The target is type I restriction endonuclease subunit R from Cyclobacteriaceae.

Target sequence: MNQEDFPPFPFPQLTIPTFEPRLDFKEDKWWIFDSLRKKFLVLTPEEWVRQHWIQFLILGKNYPKGLFSIEKGMKYNSLQKRTDVLVFDRNGLPYLLIECKAPEVKLNAQVLSQAMTYLHRIECPHLILSNGLNHLVFSWSEKENKLLQSQDLPKSPN

Starting minibinder sequence: MKLIIKAKIDDPEAMEKMKEKVKEFFSQFDGITEEDAENFIEIVEVFIKYYPGKDVEFNYSPNGKPFRAPIEQDGEERLIKLELIAQ

Co-folded model of the target and the binder:
Amino acid sequence: MNQEDFPPFPFPQLTIPTFEPRLDFKEDKWWIFDSLRKKFLVLTPEEWVRQHWIQFLILGKNYPKGLFSIEKGMKYNSLQKRTDVLVFDRNGLPYLLIECKAPEVKLNAQVLSQAMTYLHRIECPHLILSNGLNHLVFSWSEKENKLLQSQDLPKSPN
Amino acid sequence: MKLIIKAKIDDPEAMEKMKEKVKEFFSQFDGITEEDAENFIEIVEVFIKYYPGKDVEFNYSPNGKPFRAPIEQDGEERLIKLELIAQ
Repeated sequence: MNQEDFPPFPFPQLTIPTFEPRLDFKEDKWWIFDSLRKKFLVLTPEEWVRQHWIQFLILGKNYPKGLFSIEKGMKYNSLQKRTDVLVFDRNGLPYLLIECKAPEVKLNAQVLSQAMTYLHRIECPHLILSNGLNHLVFSWSEKENKLLQSQDLPKSPN
Repeated sequence: MKLIIKAKIDDPEAMEKMKEKVKEFFSQFDGITEEDAENFIEIVEVFIKYYPGKDVEFNYSPNGKPFRAPIEQDGEERLIKLELIAQ
């Protein structure tokens, strides 16, 4: 593809570490390759945020790709929203939920409440709520018997 | 800076005292409006609902600005700092 054929790329730079996306432009839309589903998805502002988190956790934080939710074989698939990223621990239990929002969406109590309803139902100990520019990380600490708003991401699951 | 809030939802006097404590805590910082404090209180109420009887610990940045995720593009490790967002 030469430079005259490049359409505008309307997705902002995020505060999540960058990666090299596989992009395609067809049907007047941008598409992005999802390495978990092994197919191209229509690129939306929210999908842009989601793909940044997926790649950062896998490449930057050494999260095993096989522990991310996929369409088949997962007993929590029917509970997972399309926009969520759910990572499991090595025992097959929910470990980290990432609720991705478009960058223009404000991270407020309403957005948090929607994420917490799901987090509580699946008993997931870690939550990242992110619009790609701002991020909230919450972790349940069994040792301290309290909920922590963390400044660090949870470690890769054992 | 740490703010520890007891998660008790069914005691109106404790809830009102929690709101006063949050507002007093934020009054220490320049650039934090009363609306910012009210938005944070609404977030705390969500956590009290889902974690009744548990402590919730927040690590607040004094200027309320969102932290950037670290970028590792030049071989330097940079940490993600994630904080509660104030408007």

All structures here are modeled, and every effect on binding is a computed estimate, untested by experiment.

## Variant 1: I80S

Is there any binding benefit from the binder mutation I80S?

Prediction: Yes, a predicted benefit. I80, on strand 3, rests against target F56, whereas serine finds no steady partner. The binder shifts, and its V56 loses packing against target L147. These losses do not explain the gain. I80S is carried forward into the reference, meaning the best design so far.

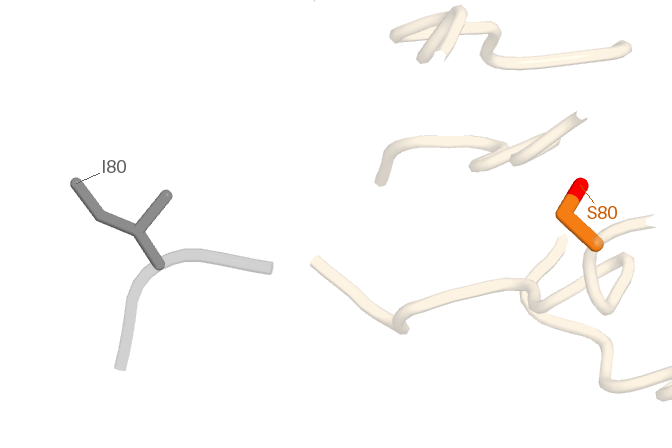
I80S, with the old binder overlaid on the new pose, the old side chain gray and the new orange; target residues, blue in other close-ups, are too distant to draw. These views use one predicted model apiece and draw its polar contacts as dashes; a bond that most other predictions lack is treated as absent in the text.

## Variant 2: F47R

What is the call on F47R: keep, cut, or indifferent?

Prediction: Cut; modeled binding worsens sharply. In the reference, F47 on helix 2 nestles among target L112, M116, F138 and L147. With arginine, the binder cannot be placed reliably, probably because this hydrophobic patch cannot compensate for a buried charge.

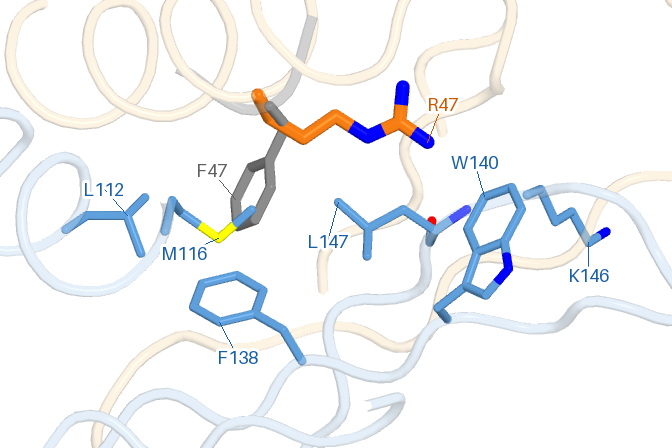
F47R overlaid on the earlier pose, with target L112, M116, F138 and L147.

## Variant 3: N39D

Is N39D a help, a hindrance, or neither for binding the target?

Prediction: Neither, really; expected binding stays about level. N39 on helix 2 has no steady partner, and aspartate only grazes target K106. The binder shifts, bringing its V56 against target L147 and its P70 against target H135, without net benefit. The reference retains N39.

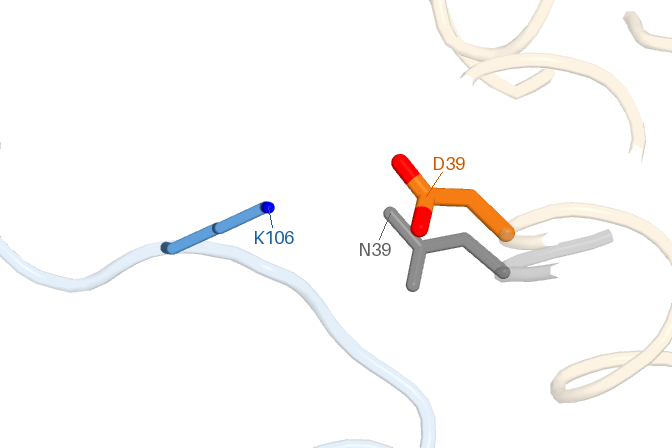
N39D beside target K106.

## Variant 4: E42I, Y50I, K54W

Are E42I, Y50I and K54W tolerated without loss of predicted affinity?

Prediction: No, much of it is lost. In the reference, binder E42 brushes target A109, while binder Y50 lies against target M116, T117 and H120, hydrogen bonding to T117. The binder's loop residue K54 meets target W140 and hydrogen bonds to target N145. The variant has no dependable placement. Losing the aromatic ring or the polar contacts could matter, but no mutation is isolated.

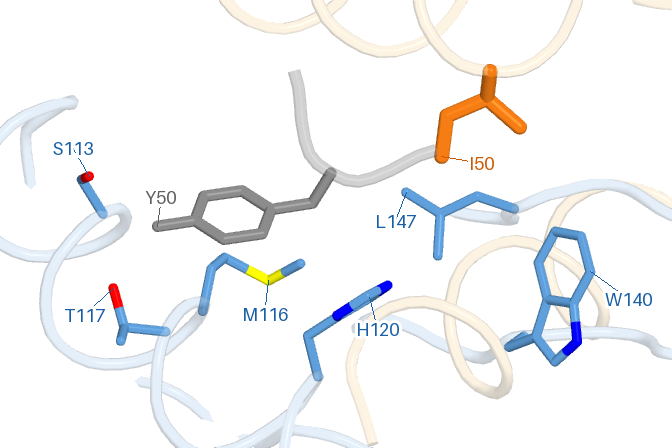
Y50I overlaid on the earlier pose, with target M116, T117 and H120.

## Variant 5: F58Q, N59Y

Do F58Q and N59Y give better predicted affinity than the reference has?

Prediction: No, far poorer. The binder's loop residue F58 leans on target F138 and Q149, while its neighbor N59 makes backbone hydrogen bonds to target Q149 and Q151. No convincing complex emerges after the mutations. A polar replacement for F58, extra bulk at 59, or both may unsettle the loop.

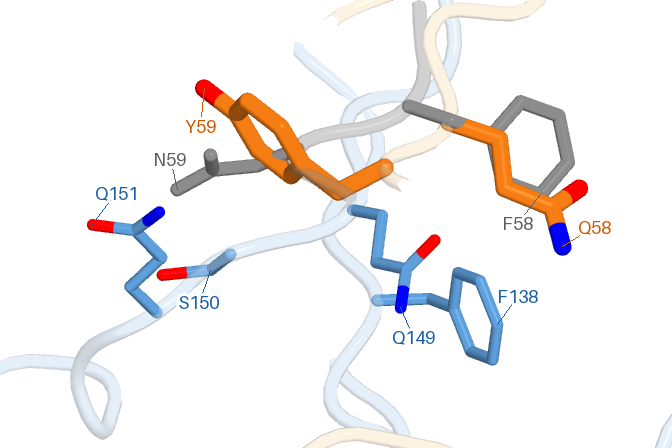
F58Q and N59Y with target F138, Q149, S150 and Q151.

## Variant 6: F58L

Is there any binding benefit from F58L?

Prediction: No benefit, no harm in the model. Leucine preserves contact with target F138 but gives up Q149. As the binder shifts, its N59 loses backbone hydrogen bonds to target Q149 and Q151, and its F67 reaches target L153. A smaller hydrophobic side chain seems adequate here, though the reference retains F58.

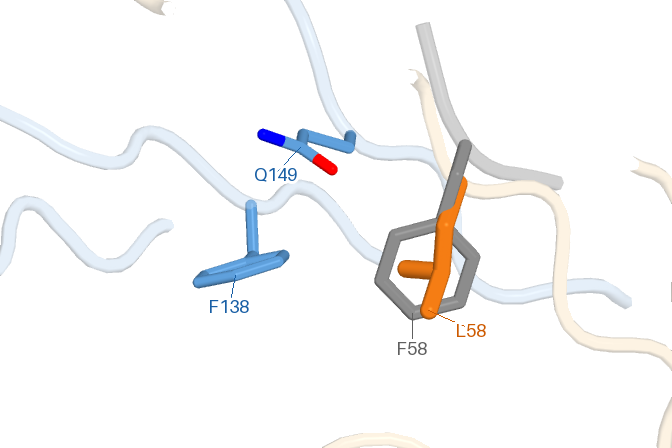
F58L with target F138 and Q149.

## Variant 7: D55R, V56K, E57D

Keep, cut, or indifferent on D55R, V56K and E57D?

Prediction: Cut; computed binding is far worse. The reference loop pairs with a target strand, backbone to backbone: binder D55 with target L147, and binder E57 with target L147 and Q149. E57 also forms a salt bridge with target K146, while binder V56 skims L147. The variant's placement is uncertain. Added positive charge near K146 and a shorter acid at 57 are plausible causes.

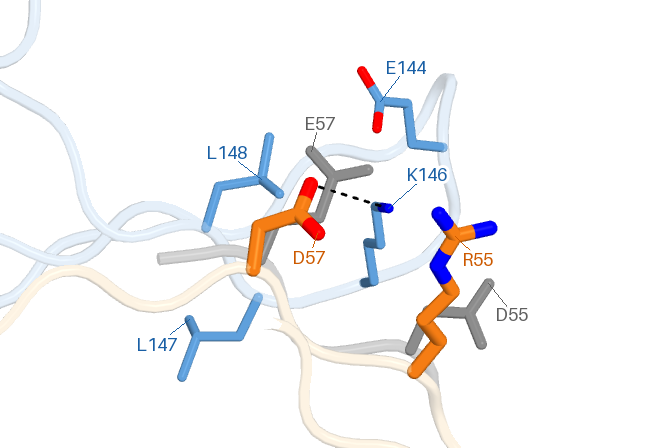
D55R and E57D with target E144, K146, L147 and L148.

## Variant 8: I43V

What is the verdict on I43V: a help, a hindrance, or neither?

Prediction: A hindrance to modeled binding. I43 on helix 2 contacts target L112; the smaller valine contacts both A109 and L112. The shifted binder also sets its V56 against target L147 and its L79 against target L153. Binder N59, however, loses its backbone pairing with target Q149, which may outweigh the added packing.

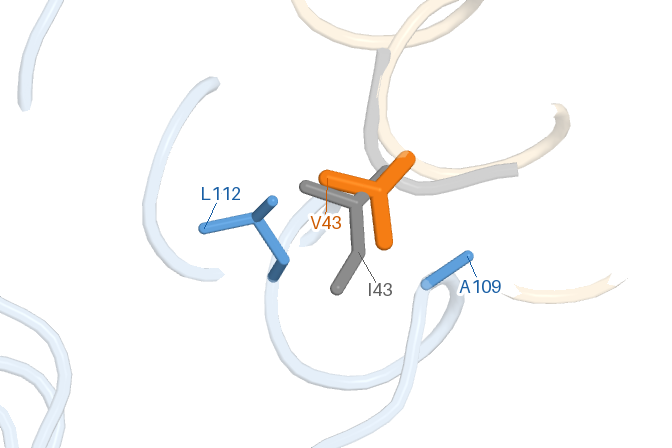
I43V with target A109 and L112.

## Variant 9: V46D

Is V46D tolerated without loss of affinity?

Prediction: No, expected affinity falls steeply. V46 on helix 2 fits among target A109, L112, S113 and M116, and aspartate leaves the binder without a credible docking position. Stripping water from a carboxylate against this mostly nonpolar surface is probably too costly.

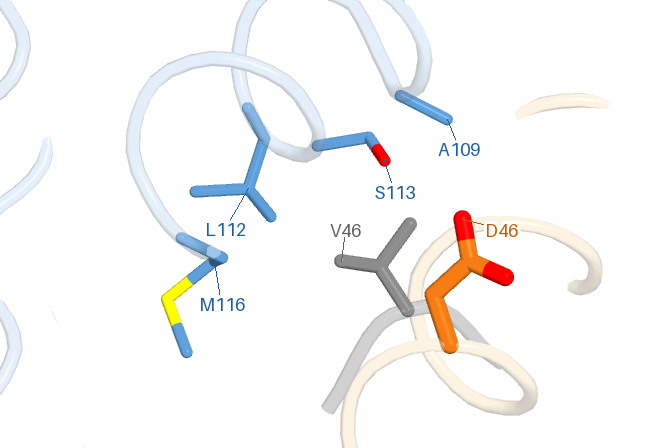
V46D overlaid on the earlier pose, with target A109, L112, S113 and M116.

## Variant 10: D55Y, V56N, E57D

Do D55Y, V56N and E57D improve on the reference's predicted affinity?

Prediction: No, it is far poorer. The loop's backbone pairing with target L147 and Q149 and its salt bridge to target K146 give way to an uncertain arrangement. Unlike variant 7, this one introduces no basic residues. Both remove the acid at 55, make 56 polar and shorten 57, so those effects remain entangled.

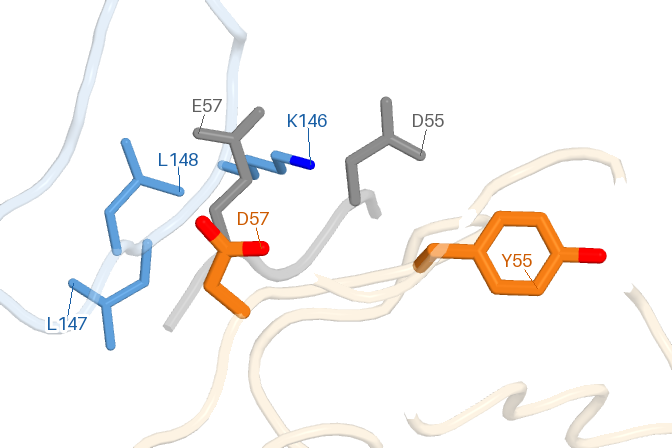
D55Y and E57D with target K146, L147 and L148.

## Variant 11: V46M

Does V46M bring any binding benefit?

Prediction: None; it is a predicted liability. Valine sits against target A109, L112, S113 and M116, but methionine yields no trustworthy placement. Taken with V46D, this suggests that the site needs compactness as well as nonpolar character.

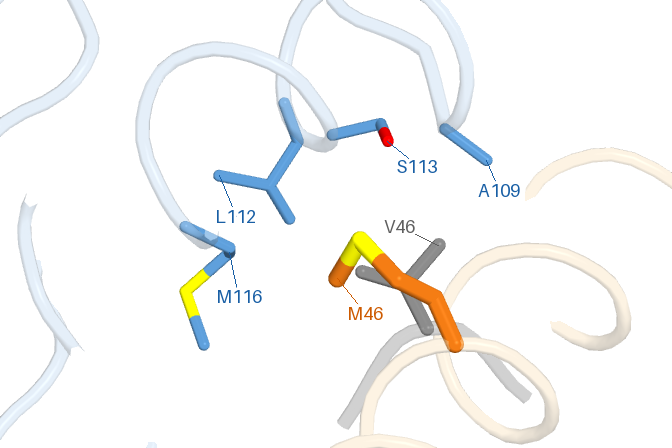
V46M with target A109, L112, S113 and M116.

## Variant 12: E38Q, Y50F

What is the call on E38Q with Y50F: keep, cut, or indifferent?

Prediction: Keep; modeled binding improves. The pose shifts, and binder F50 retains the ring's contacts with target M116, T117 and H120. The lost hydrogen bond to T117 therefore seems dispensable. Position 38, also on helix 2, has no steady target contact before or after. Neither mutation earns sole credit, and both enter the reference.

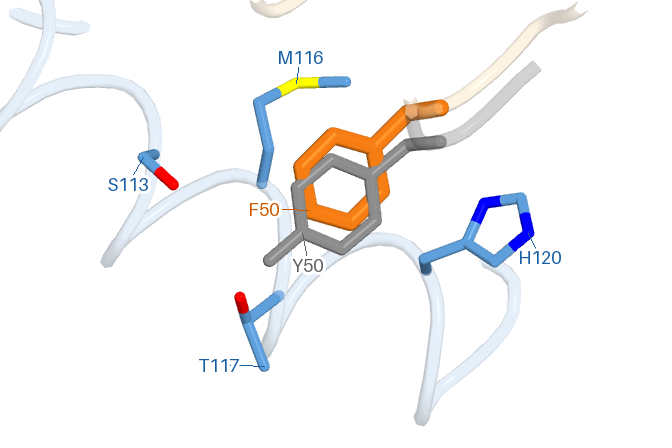
Y50F with target S113, M116, T117 and H120.

## Variant 13: F58L, P66F, I71E

Are F58L, P66F and I71E together a help, a hindrance, or neither?

Prediction: A hindrance to expected binding. As the binder shifts, its residue 58 trades packing against target Q149 for glancing contacts with F138 and Q149. Its loop residue 66 brushes target Q149 instead of Q151, and E71 on strand 2 newly grazes target P17. F58L alone is neutral on an earlier reference, so the other mutations or the combination may be responsible.

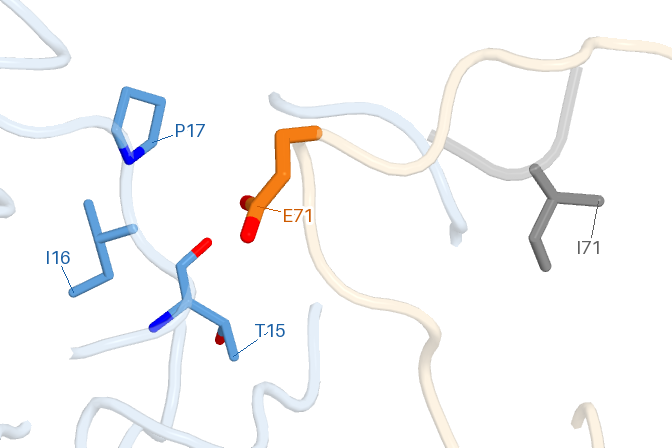
I71E near target T15, I16 and P17, with the old binder overlaid on the new pose.

## Variant 14: E57K

Is E57K tolerated without loss of affinity?

Prediction: No, the computed loss is large. Binder E57 forms a salt bridge with target K146, rests on L148 and pairs with the backbone of L147 and Q149. With lysine, no reliable complex appears. Reversing the charge likely turns attraction to K146 into repulsion.

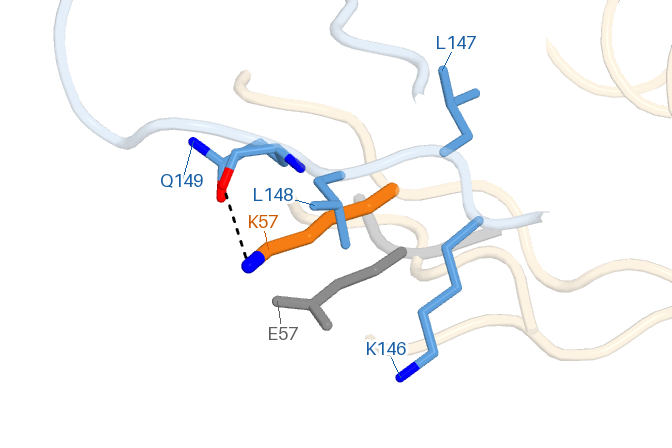
E57K with target K146, L147, L148 and Q149.

## Variant 15: Y51L, N59E, F67V

Do Y51L, N59E and F67V give better predicted affinity than the reference has?

Prediction: No, much poorer. All three lie in binder loops. Y51 contacts target M116, W140 and L147; N59 hydrogen bonds to the backbone of target Q149; and F67 meets target H135. The variant cannot be positioned with confidence. Losing two aromatic rings may weaken packing, but the new charge could also contribute.

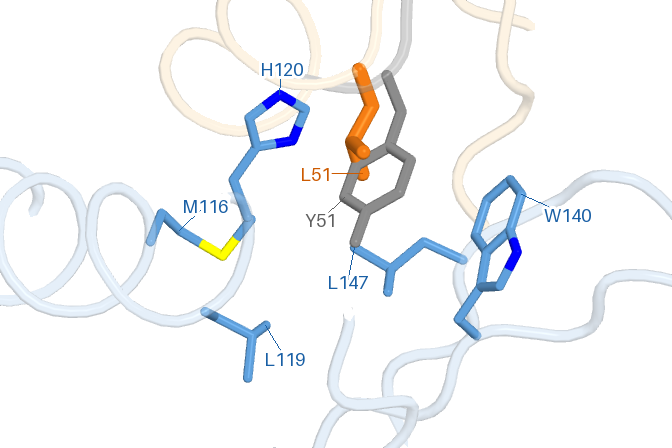
Y51L with target M116, L119, H120, W140 and L147.

## Variant 16: K6G, N39D, P66I

Is there any binding benefit from K6G, N39D and P66I?

Prediction: Yes, a large predicted benefit. Binder N39 only skims target L107, N108 and A109, whereas D39 settles against N108 and hydrogen bonds to the backbone of A109. Aspartate often suits exposed backbone amides at the start of a helix. In the shifted pose, binder D36 gains a salt bridge to target K106, binder I43 moves from target L112 to A109, and binder V46 leaves A109.

Position 6, on binder strand 1, has no steady partner either way, and position 66 loses its faint contact with target Q151. N39D alone is neutral in variant 3, so the gain cannot be assigned to it. All three mutations join the reference.

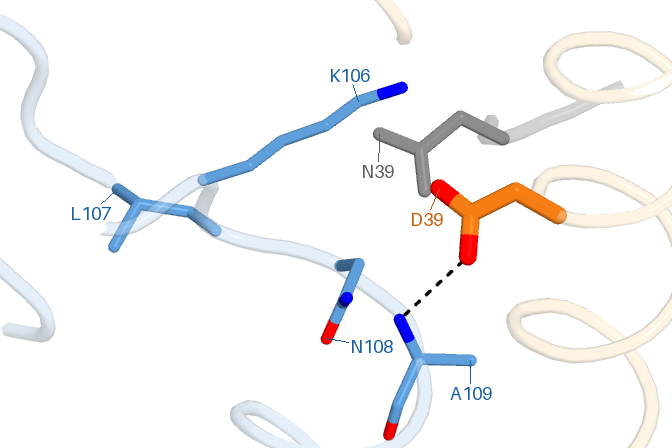
N39D with target K106, L107, N108 and A109.

## Variant 17: S27A

Keep, cut, or indifferent on S27A?

Prediction: Cut; expected binding worsens greatly. Neither side chain at this helix 1 position steadily contacts the target, yet the pose shifts. Binder D39 leaves target N108 and A109 and takes over the salt bridge to target K106 from binder D36. Binder I43 and V46 regain target L112 and A109, respectively. That rearrangement may account for the loss, but the contacts do not show why S27A triggers it.

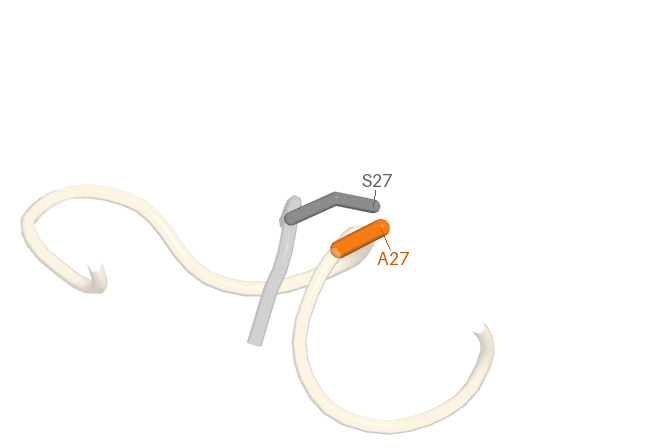
S27A, with the old binder overlaid on the new pose and no target residue close enough to draw.

## Variant 18: R68K

What is the verdict on R68K: a help, a hindrance, or neither?

Prediction: A major hindrance to modeled binding. This binder loop position keeps its charge and has no steady target contact in either form. Nevertheless, the same contacts change as with S27A, including loss of the hydrogen bond between binder D39 and target A109. No direct contact explains this sensitivity.

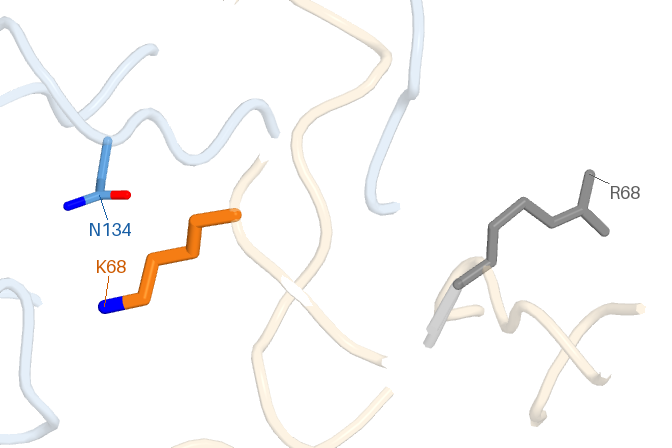
R68K near target N134, with the old binder overlaid on the new pose.

## What does this target want from a binder?

The best design overall is variant 16, carrying K6G, E38Q, N39D, Y50F, P66I and I80S. It has a confidently modeled interface and is predicted to bind far better than the starting design.

Final sequence: MKLIIGAKIDDPEAMEKMKEKVKEFFSQFDGITEEDAQDFIEIVEVFIKFYPGKDVEFNYSPNGKIFRAPIEQDGEERLSKLELIAQ

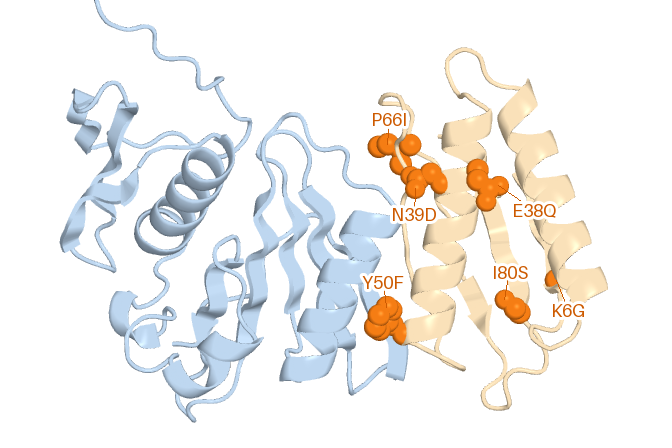
The final complex, with the target pale blue, the binder pale orange and side chains that differ from the start as orange spheres.

The predictions favor a hydrophobic binder face against the target surface around A109, L112, M116, F138 and L147: isoleucine at 43, compact valine at 46, phenylalanine at 47 and, on evidence from combined mutations, aromatic rings at 50 and 51. Beside it, they favor a binder loop at 54–59 that pairs with the backbone of target L147 and Q149, with glutamate at 57 facing target K146 and a hydrophobic residue at 58. In the best model, binder D36 and D39 add polar contacts to target K106 and the A109 backbone.

The predictions argue against aspartate or a long side chain at binder position 46, positive charge at 47 or 57, and wholesale changes to the pairing loop. They also favor retaining binder S27 and R68, where even conservative mutations prove costly despite the absence of steady target contact.